Mutating a nanobody against a cyanobacterial CheW-like protein

The surface covered by this binder is made mostly of beta strands, with helices and loops around their edges. It belongs to a CheW-like domain-containing protein from Cyanophyceae, and the binder is a nanobody of 122 residues.

Target sequence: MKSSAIALRSIPEQLGQVYLKFDLGAKVPVVVPMNYVREAISRSLQQLTPMPDMPPYVLGLMHRQAQVMWAIDLAQLLEVGSINAHLAEQDFIILRVGSTSFAIAVHQIHGSTWLSAEEIQPSLSHAAGRFSHYLSGCVLKKQEVMFVLDAEAIVQSPNFQRTESF

Starting nanobody: QVQLVESGGGVVQPGRSLRLSCAASGFSFSVLDMGWYRQAPGKQRELVASISHSGSDINYADSVKGRFTISRDNSKNTMYLQMNSLKPEDTAVYYCATLIWDPDDDLEPAHWGQGTQVTVSS

Modelled complex:
């Protein structure tokens, strides 16, 4: 018995685009379009350069391969929790929007998945505050609500725009 | 600009070893599940081995279990396939691929390399 599925994987007309799935702990699953995703790495928080006068969700500056970028506690930005500062290593996803790279701290990465545009609900009427501001929609799948991260909104936020002042 | 480039193929005698490499660029290797496939002449492409993005979940086809070892080095954006005790039946073009979860929670190949030929003959 042969188990090839090659034809379905190239450019299937009926499938949506690819998303990276991760969570922020406490049953907060999040997806982000793969085109924004550059890398996943683990780093000690002590390797970040802390910066004064930044919001609590800004962890500091990360240095990677001759680049410097902001590292953000995404759970704290979205007001759904915070990272455990006592862990020896913290998982990060490096995102890129245009010419801007930044890192988001996450709890666990779950791999890639296909999502069609029809599965994405653009309204987040149940969410409030920063949660709805940085999310572009949600997906209900197998009785799980997955939230779609708006990486563009993060880069356009007032605190993120201040990185150009340094 | 996803690119996967296999290397390490060649012609070897039965019982010998080869190590294949898959170099990835233009995308987020460290977040993707990966696999090795092979296609023998006149046959369909089949899964040989798979490895999760973290390296924690590994699966092998029954025909290679115990002889082949898949691994990855996320710091080098590279996946490997160590092929020991090669048999003539292992002769095929070997491809690396990214693996994507489809809507039914099946793990399926999405992006492919160009392939590298492995020939096992006396």

All structures and binding effects described here are predicted by computer, and none has been measured in a laboratory. Residues are numbered sequentially along each chain, without an antibody numbering scheme.

All three binding loops of the starting nanobody reach the target. In CDR1, S28 and S30 form hydrogen bonds to the target backbone, and V31 sits among nonpolar side chains. H53 in CDR2 rests against target I109. In CDR3, I100 and W101 lie along the target strand from S112 to W114, while D105 and E108 form salt bridges. Each candidate is made from, and compared with, the working design, meaning the best so far, which is initially this nanobody.

Does S30V+E108P make the nanobody bind better? No, it is predicted to bind far worse. In the working design, S30 hydrogen-bonds to the backbone of target A40, and E108 pairs with the charge of target R9. Valine has no hydroxyl, and proline is uncharged and constrains the loop, so either could be responsible. The candidate cannot be placed reliably on the target, which leaves its new contacts unknown, and it is set aside.

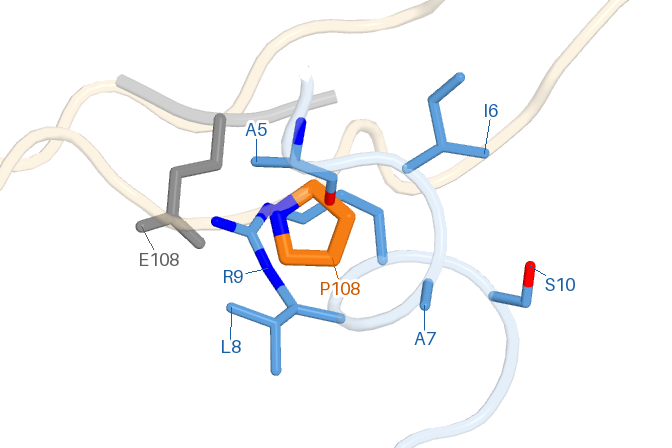
E108P is laid onto the earlier design's pose near target L8, R9 and S10, with the old side chain gray, the new one orange and the target residues blue. Dashes in these pictures mark polar contacts in a single prediction; the discussion ignores those that don't recur across predictions.

Is S30I beneficial, detrimental or neutral? Detrimental, by prediction. Isoleucine replaces the small hydroxyl-bearing group beside target A40 with a branched hydrocarbon. No dependable complex emerges, but the exchange may leave a target backbone group without its hydrogen-bond partner.

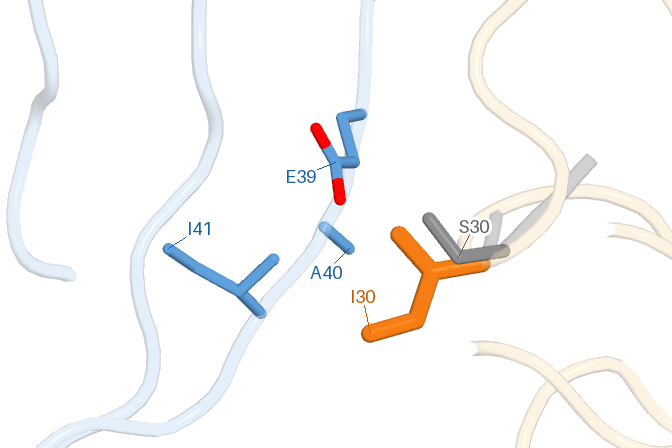
S30I is laid onto the earlier design's pose beside target E39, A40 and I41.

How would V31I+D105T change engagement with the target? It greatly weakens the modelled engagement. Binder V31 nestles among target L20, M34, V37 and A40, where isoleucine's extra carbon may not fit. Threonine also lacks the charge that binder D105 uses to pair with target K142. With two mutations and an uncertain structure, the causes cannot be separated.

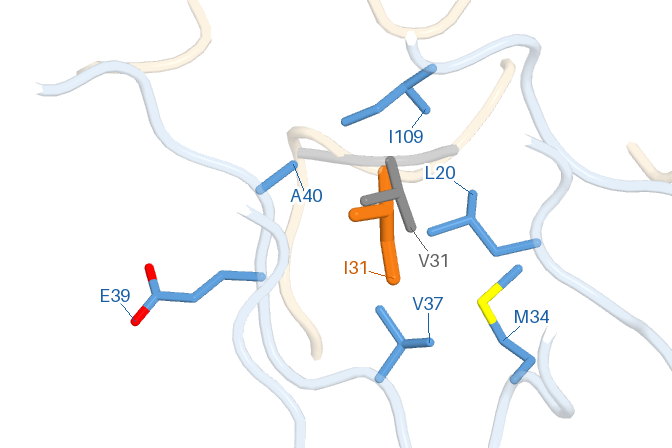
V31I is shown among target L20, M34, V37 and A40.

Does S28Y+I100H improve binding? No, predicted binding falls. Binder S28 bonds to the backbone of target V37 and lies against target R38, while binder I100 contacts target V18 and S112 to W114. Tyrosine adds considerable bulk at the first site, and histidine brings polarity to the second. Either might interfere, though where the rings would settle is unresolved.

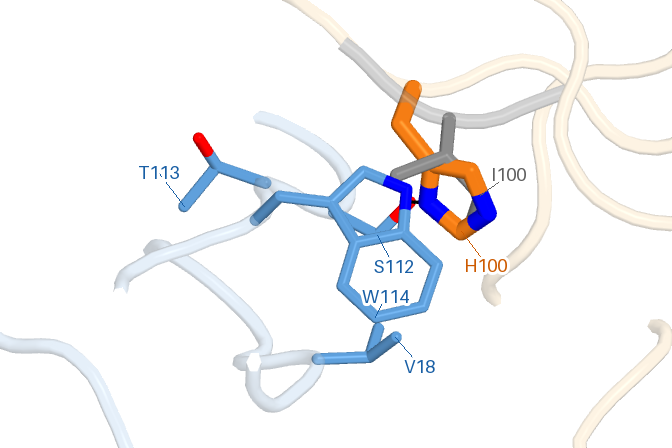
I100H is shown with target V18, S112, T113 and W114.

Which word fits I100R: beneficial, detrimental or neutral? The prediction is detrimental. There is no trustworthy placement for this candidate, but a long, charged arginine is plausibly a poor substitute for isoleucine against the nonpolar faces of target V18 and W114.

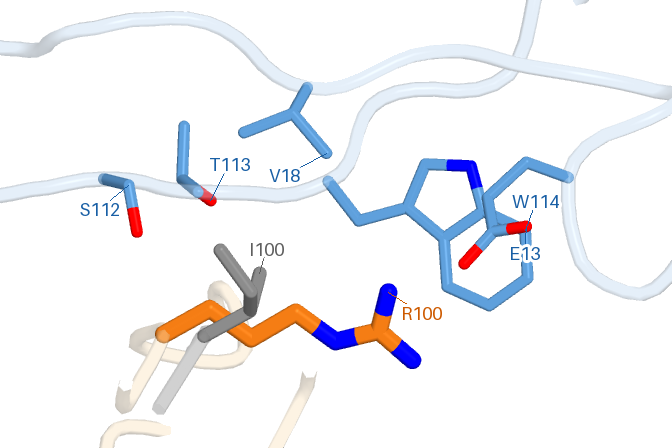
I100R is shown near target E13, V18 and W114.

What would S30G+D102H do to engagement? It is expected to weaken it. Glycine removes the serine side chain that bonds to target A40 and makes CDR1 more flexible. Binder D102 only grazes target T113, although histidine also changes the charge of CDR3. The lost hydroxyl is a reasonable suspect, but there is no reliable structure to support this.

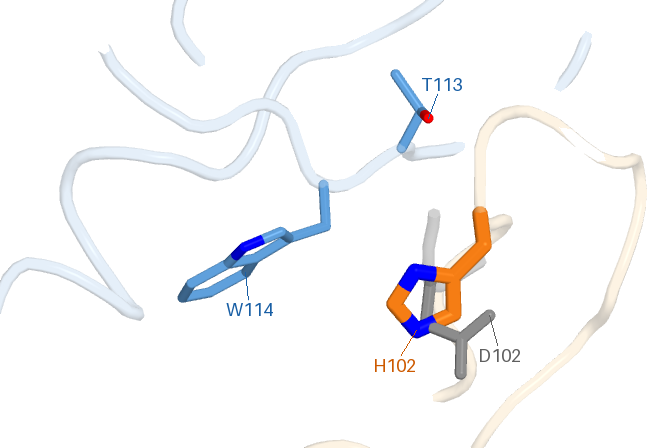
D102H is shown beside target T113 and W114.

Does the nanobody bind better with S28M+A110Q? No, computed binding is worse. Methionine cannot reproduce the hydrogen bond from serine to target V37. In CDR3, A110 only brushes target S10, and glutamine is longer and more polar. The new contacts are uncertain, and neither mutation can be singled out.

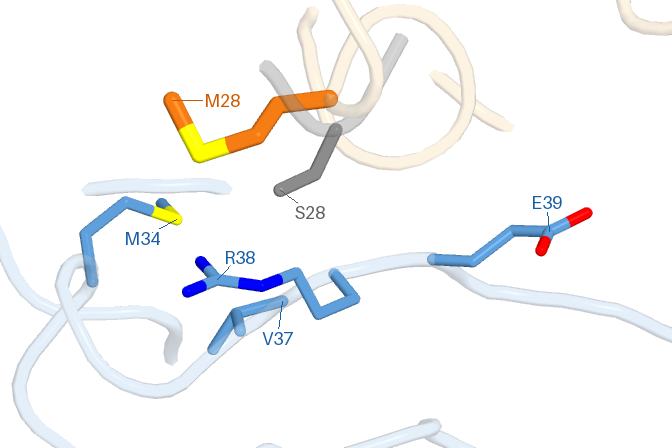
S28M is shown with target M34, V37, R38 and E39.

Would V31I+W101Y be beneficial, detrimental or neutral? It is predicted to be detrimental. Binder W101 pairs with target S112 and W114 through backbone hydrogen bonds, which tyrosine could in principle keep. Both candidates carrying V31I have lost ground and lacked a clear binding position. That suggests crowding near target L20 and M34, although neither tests V31I alone.

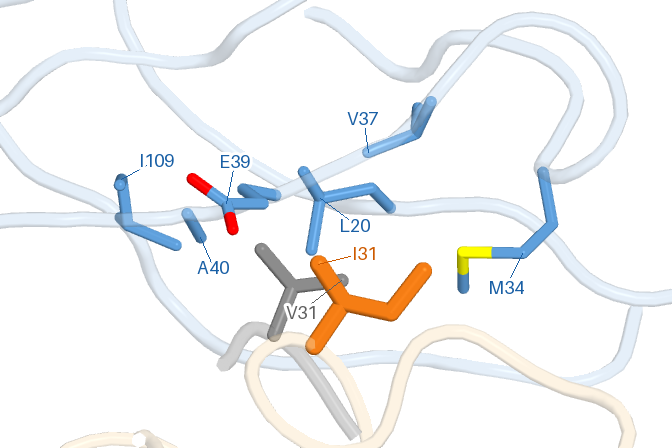
V31I is shown against target L20, M34, V37 and A40.

How would S28T affect engagement? It weakens it in the prediction. Threonine retains a hydroxyl like the one that bonds to target V37, so having that group is not enough. Its branch may crowd the target or alter the shape of CDR1, but the structure is too uncertain to tell.

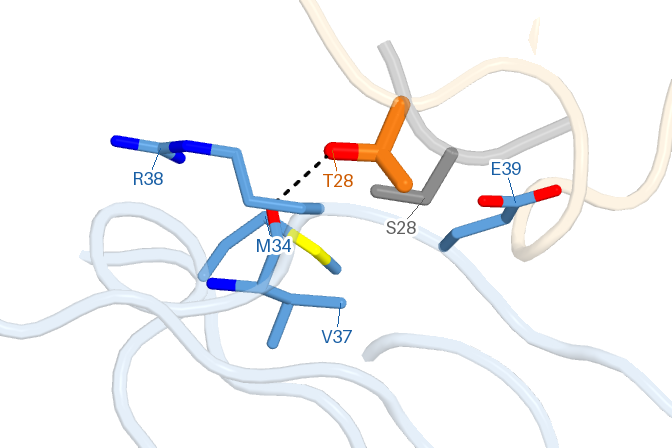
S28T is shown near target V37, R38 and E39.

Does S30Y+I100L strengthen binding? No, modelled binding declines. Tyrosine carries its hydroxyl much farther out than the serine that reaches target A40. Leucine stays nonpolar but presents a different shape to target V18 and W114. Without a credible complex, either could account for the decline.

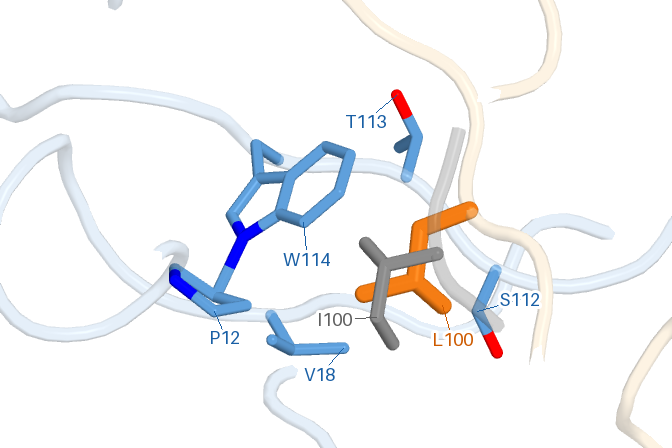
I100L is shown with target P12, V18 and W114.

Should S30Q be called beneficial, detrimental or neutral? Strongly detrimental, according to the prediction. Glutamine can form hydrogen bonds, yet this candidate finds no convincing position on the target. Together with S30I, this suggests that the backbone of target A40 suits a partner that is short as well as polar.

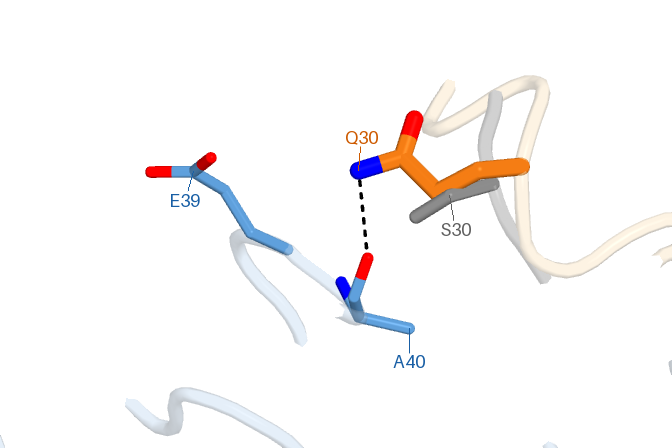
S30Q is shown beside target E39 and A40.

How would H53I alter engagement? Predicted engagement stays about the same. This CDR2 residue trades contact with target I109 for contact with target G111. Elsewhere, binder V31 and P103 gain backbone hydrogen bonds to target S112 and K141 respectively, while binder S28 loses its bond to target V37 and its contact with target R38. The gains and losses may cancel. The starting nanobody remains the working design.

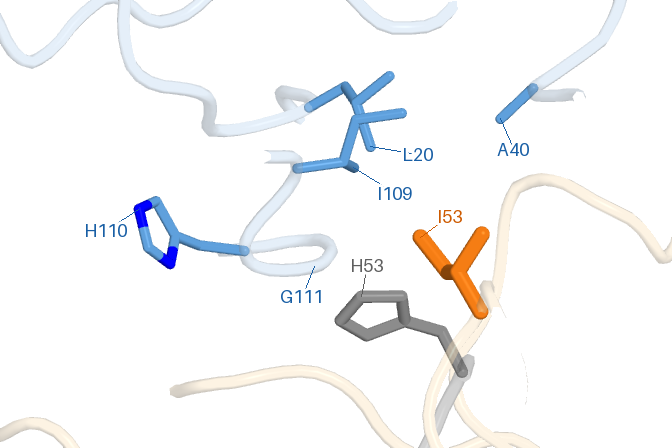
H53I is shown with target I109, H110 and G111.

Does A110Y make the nanobody bind better? Yes, predicted binding rises by a large margin. Alanine at this CDR3 position scarcely reaches target S10, whereas tyrosine lies against target V18 and W114. The broad ring probably covers nonpolar surface that a methyl group leaves open. A110Y is carried into the working design.

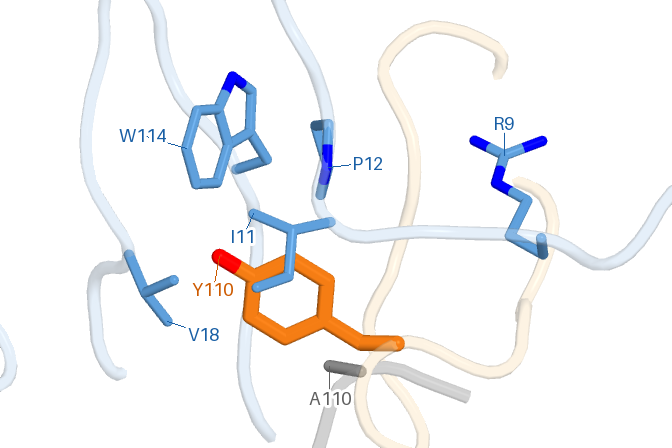
A110Y is shown with target R9, I11, V18 and W114.

Is Y110V beneficial, detrimental or neutral? It is computed to be detrimental. Valine still touches target W114 but exchanges target V18 for I11. The nanobody shifts, and its W101 gains contact with target S112. Nonpolar character alone seems insufficient here, perhaps because valine lacks the ring's reach. Y110 stays.

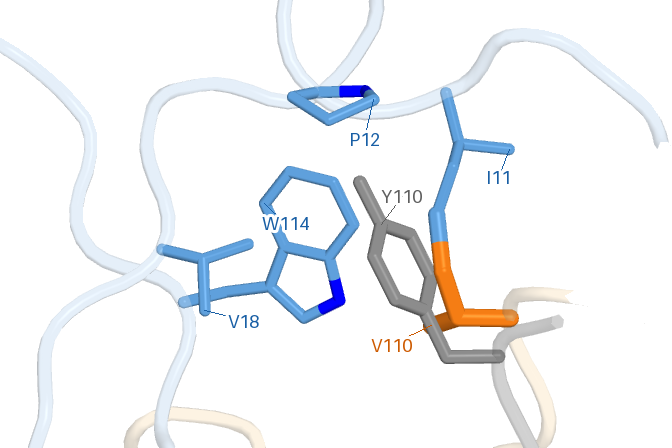
Y110V is shown among target I11, P12, V18 and W114.

How would V31N+I100V change engagement? It sharply weakens the predicted engagement. Asparagine puts a polar amide where binder V31 meets target L20, M34, V37 and A40, and valine shortens the side chain facing target V18 and W114. Burying an amide among hydrocarbons is usually costly, but this is only an inference, since the mutations come together and the bound arrangement is unclear. Neither is kept.

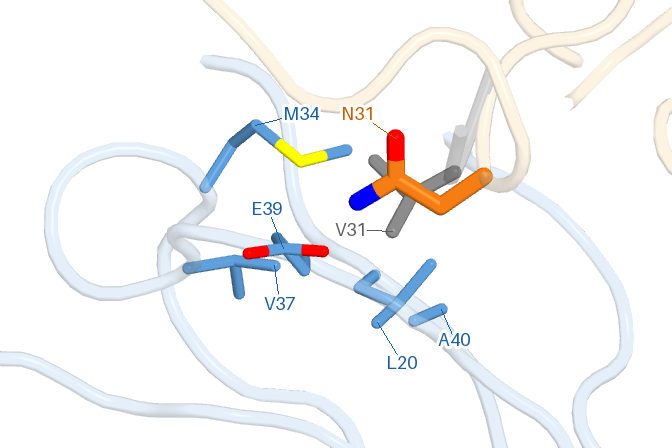
V31N is shown among target L20, M34, V37 and A40.

Does I100V+P103Y improve binding? Yes, modelled binding goes up. Binder V100 keeps contact with target V18 and S112 but gives up target T113 and W114. Binder P103 only skims target K141 and K142, while tyrosine settles against target E119 and K141. Next door, binder D102 gains a backbone hydrogen bond to target K141 and loses a salt bridge with target R9.

A ring lying along the hydrocarbon part of lysine could explain the gain, though neither mutation is tested alone. The result also shows that V100 can be tolerated, pointing toward V31N as the trouble in the previous candidate. Both I100V and P103Y join the working design.

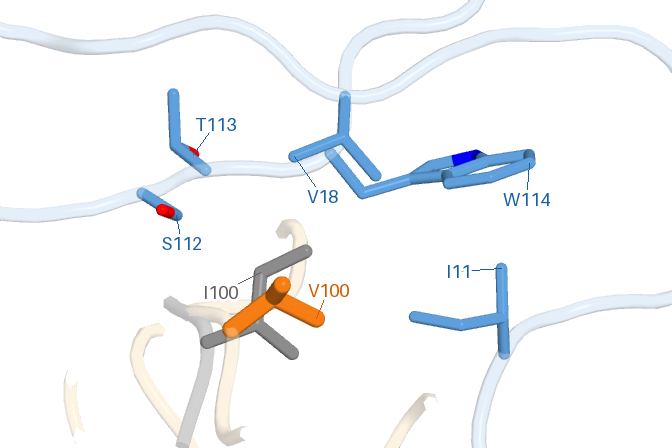
I100V is shown with target V18, S112, T113 and W114.

Is S28G+W101Y beneficial, detrimental or neutral? Beneficial, by prediction. In the working design, S28 now bonds backbone to backbone with target R38, and glycine preserves that link. Binder Y101 likewise keeps tryptophan's backbone bonds to target S112, T113 and W114, and still leans on target T113. The nanobody shifts: its Y103 gains a backbone bond to target K141, its Y110 reaches target L8, and its H53 loses contact with target H110.

The contacts at the mutated positions are unchanged and do not explain the gain. Smaller residues may allow a better seating, but the credit cannot be divided. Both mutations are kept.

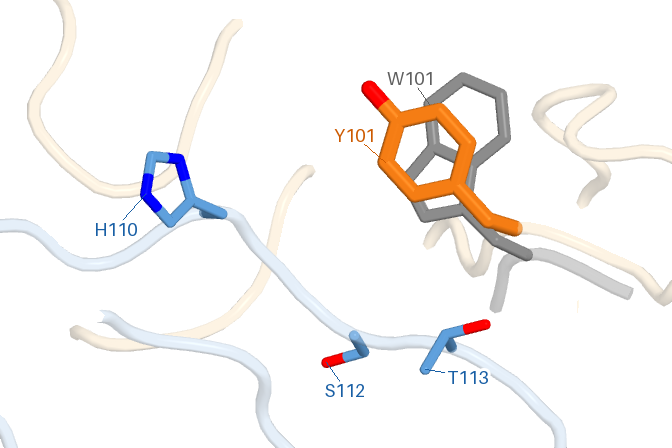
W101Y is shown beside target H110, S112 and T113.

The best design overall is S28G+I100V+W101Y+P103Y+A110Y. It is predicted to bind far better than the starting nanobody, and its interface is modelled with confidence.

Final nanobody: QVQLVESGGGVVQPGRSLRLSCAASGFGFSVLDMGWYRQAPGKQRELVASISHSGSDINYADSVKGRFTISRDNSKNTMYLQMNSLKPEDTAVYYCATLVYDYDDDLEPYHWGQGTQVTVSS

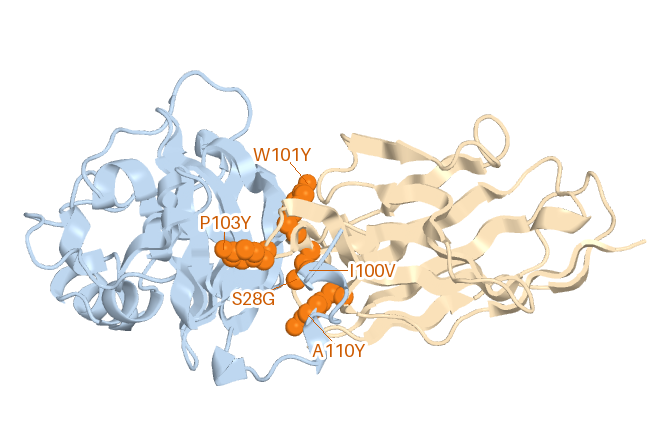
The whole final complex is shown with the target pale blue, the binder pale orange and the side chains that differ from the start as orange spheres.

Against this target, the predictions favor small residues in CDR1. Position 28 does well as glycine, tested alongside W101Y, with its backbone bonded to target R38. Position 30 favors serine, whose short hydroxyl reaches the backbone of target A40, and position 31 favors valine among target L20, M34, V37 and A40. Every candidate that enlarges residue 28 or replaces S30 or V31 is predicted to bind worse, though many carry a second mutation. CDR2 appears more forgiving, accepting histidine or isoleucine at 53.

In CDR3, the predictions favor a branched nonpolar residue at 100, valine or isoleucine, against target V18, and an aromatic residue at 101 whose backbone pairs with the target strand. Arginine at 100 is best avoided, and histidine and leucine there appear only in losing pairs. Tyrosine at 103, introduced with V100, extends the interface to target E119 and K141, while the acidic binder D105 pairs with target K141 and K142. The clearest single preference is tyrosine at 110, which ends up against target L8, R9 and V18 and is predicted to bind better than the smaller alanine or valine.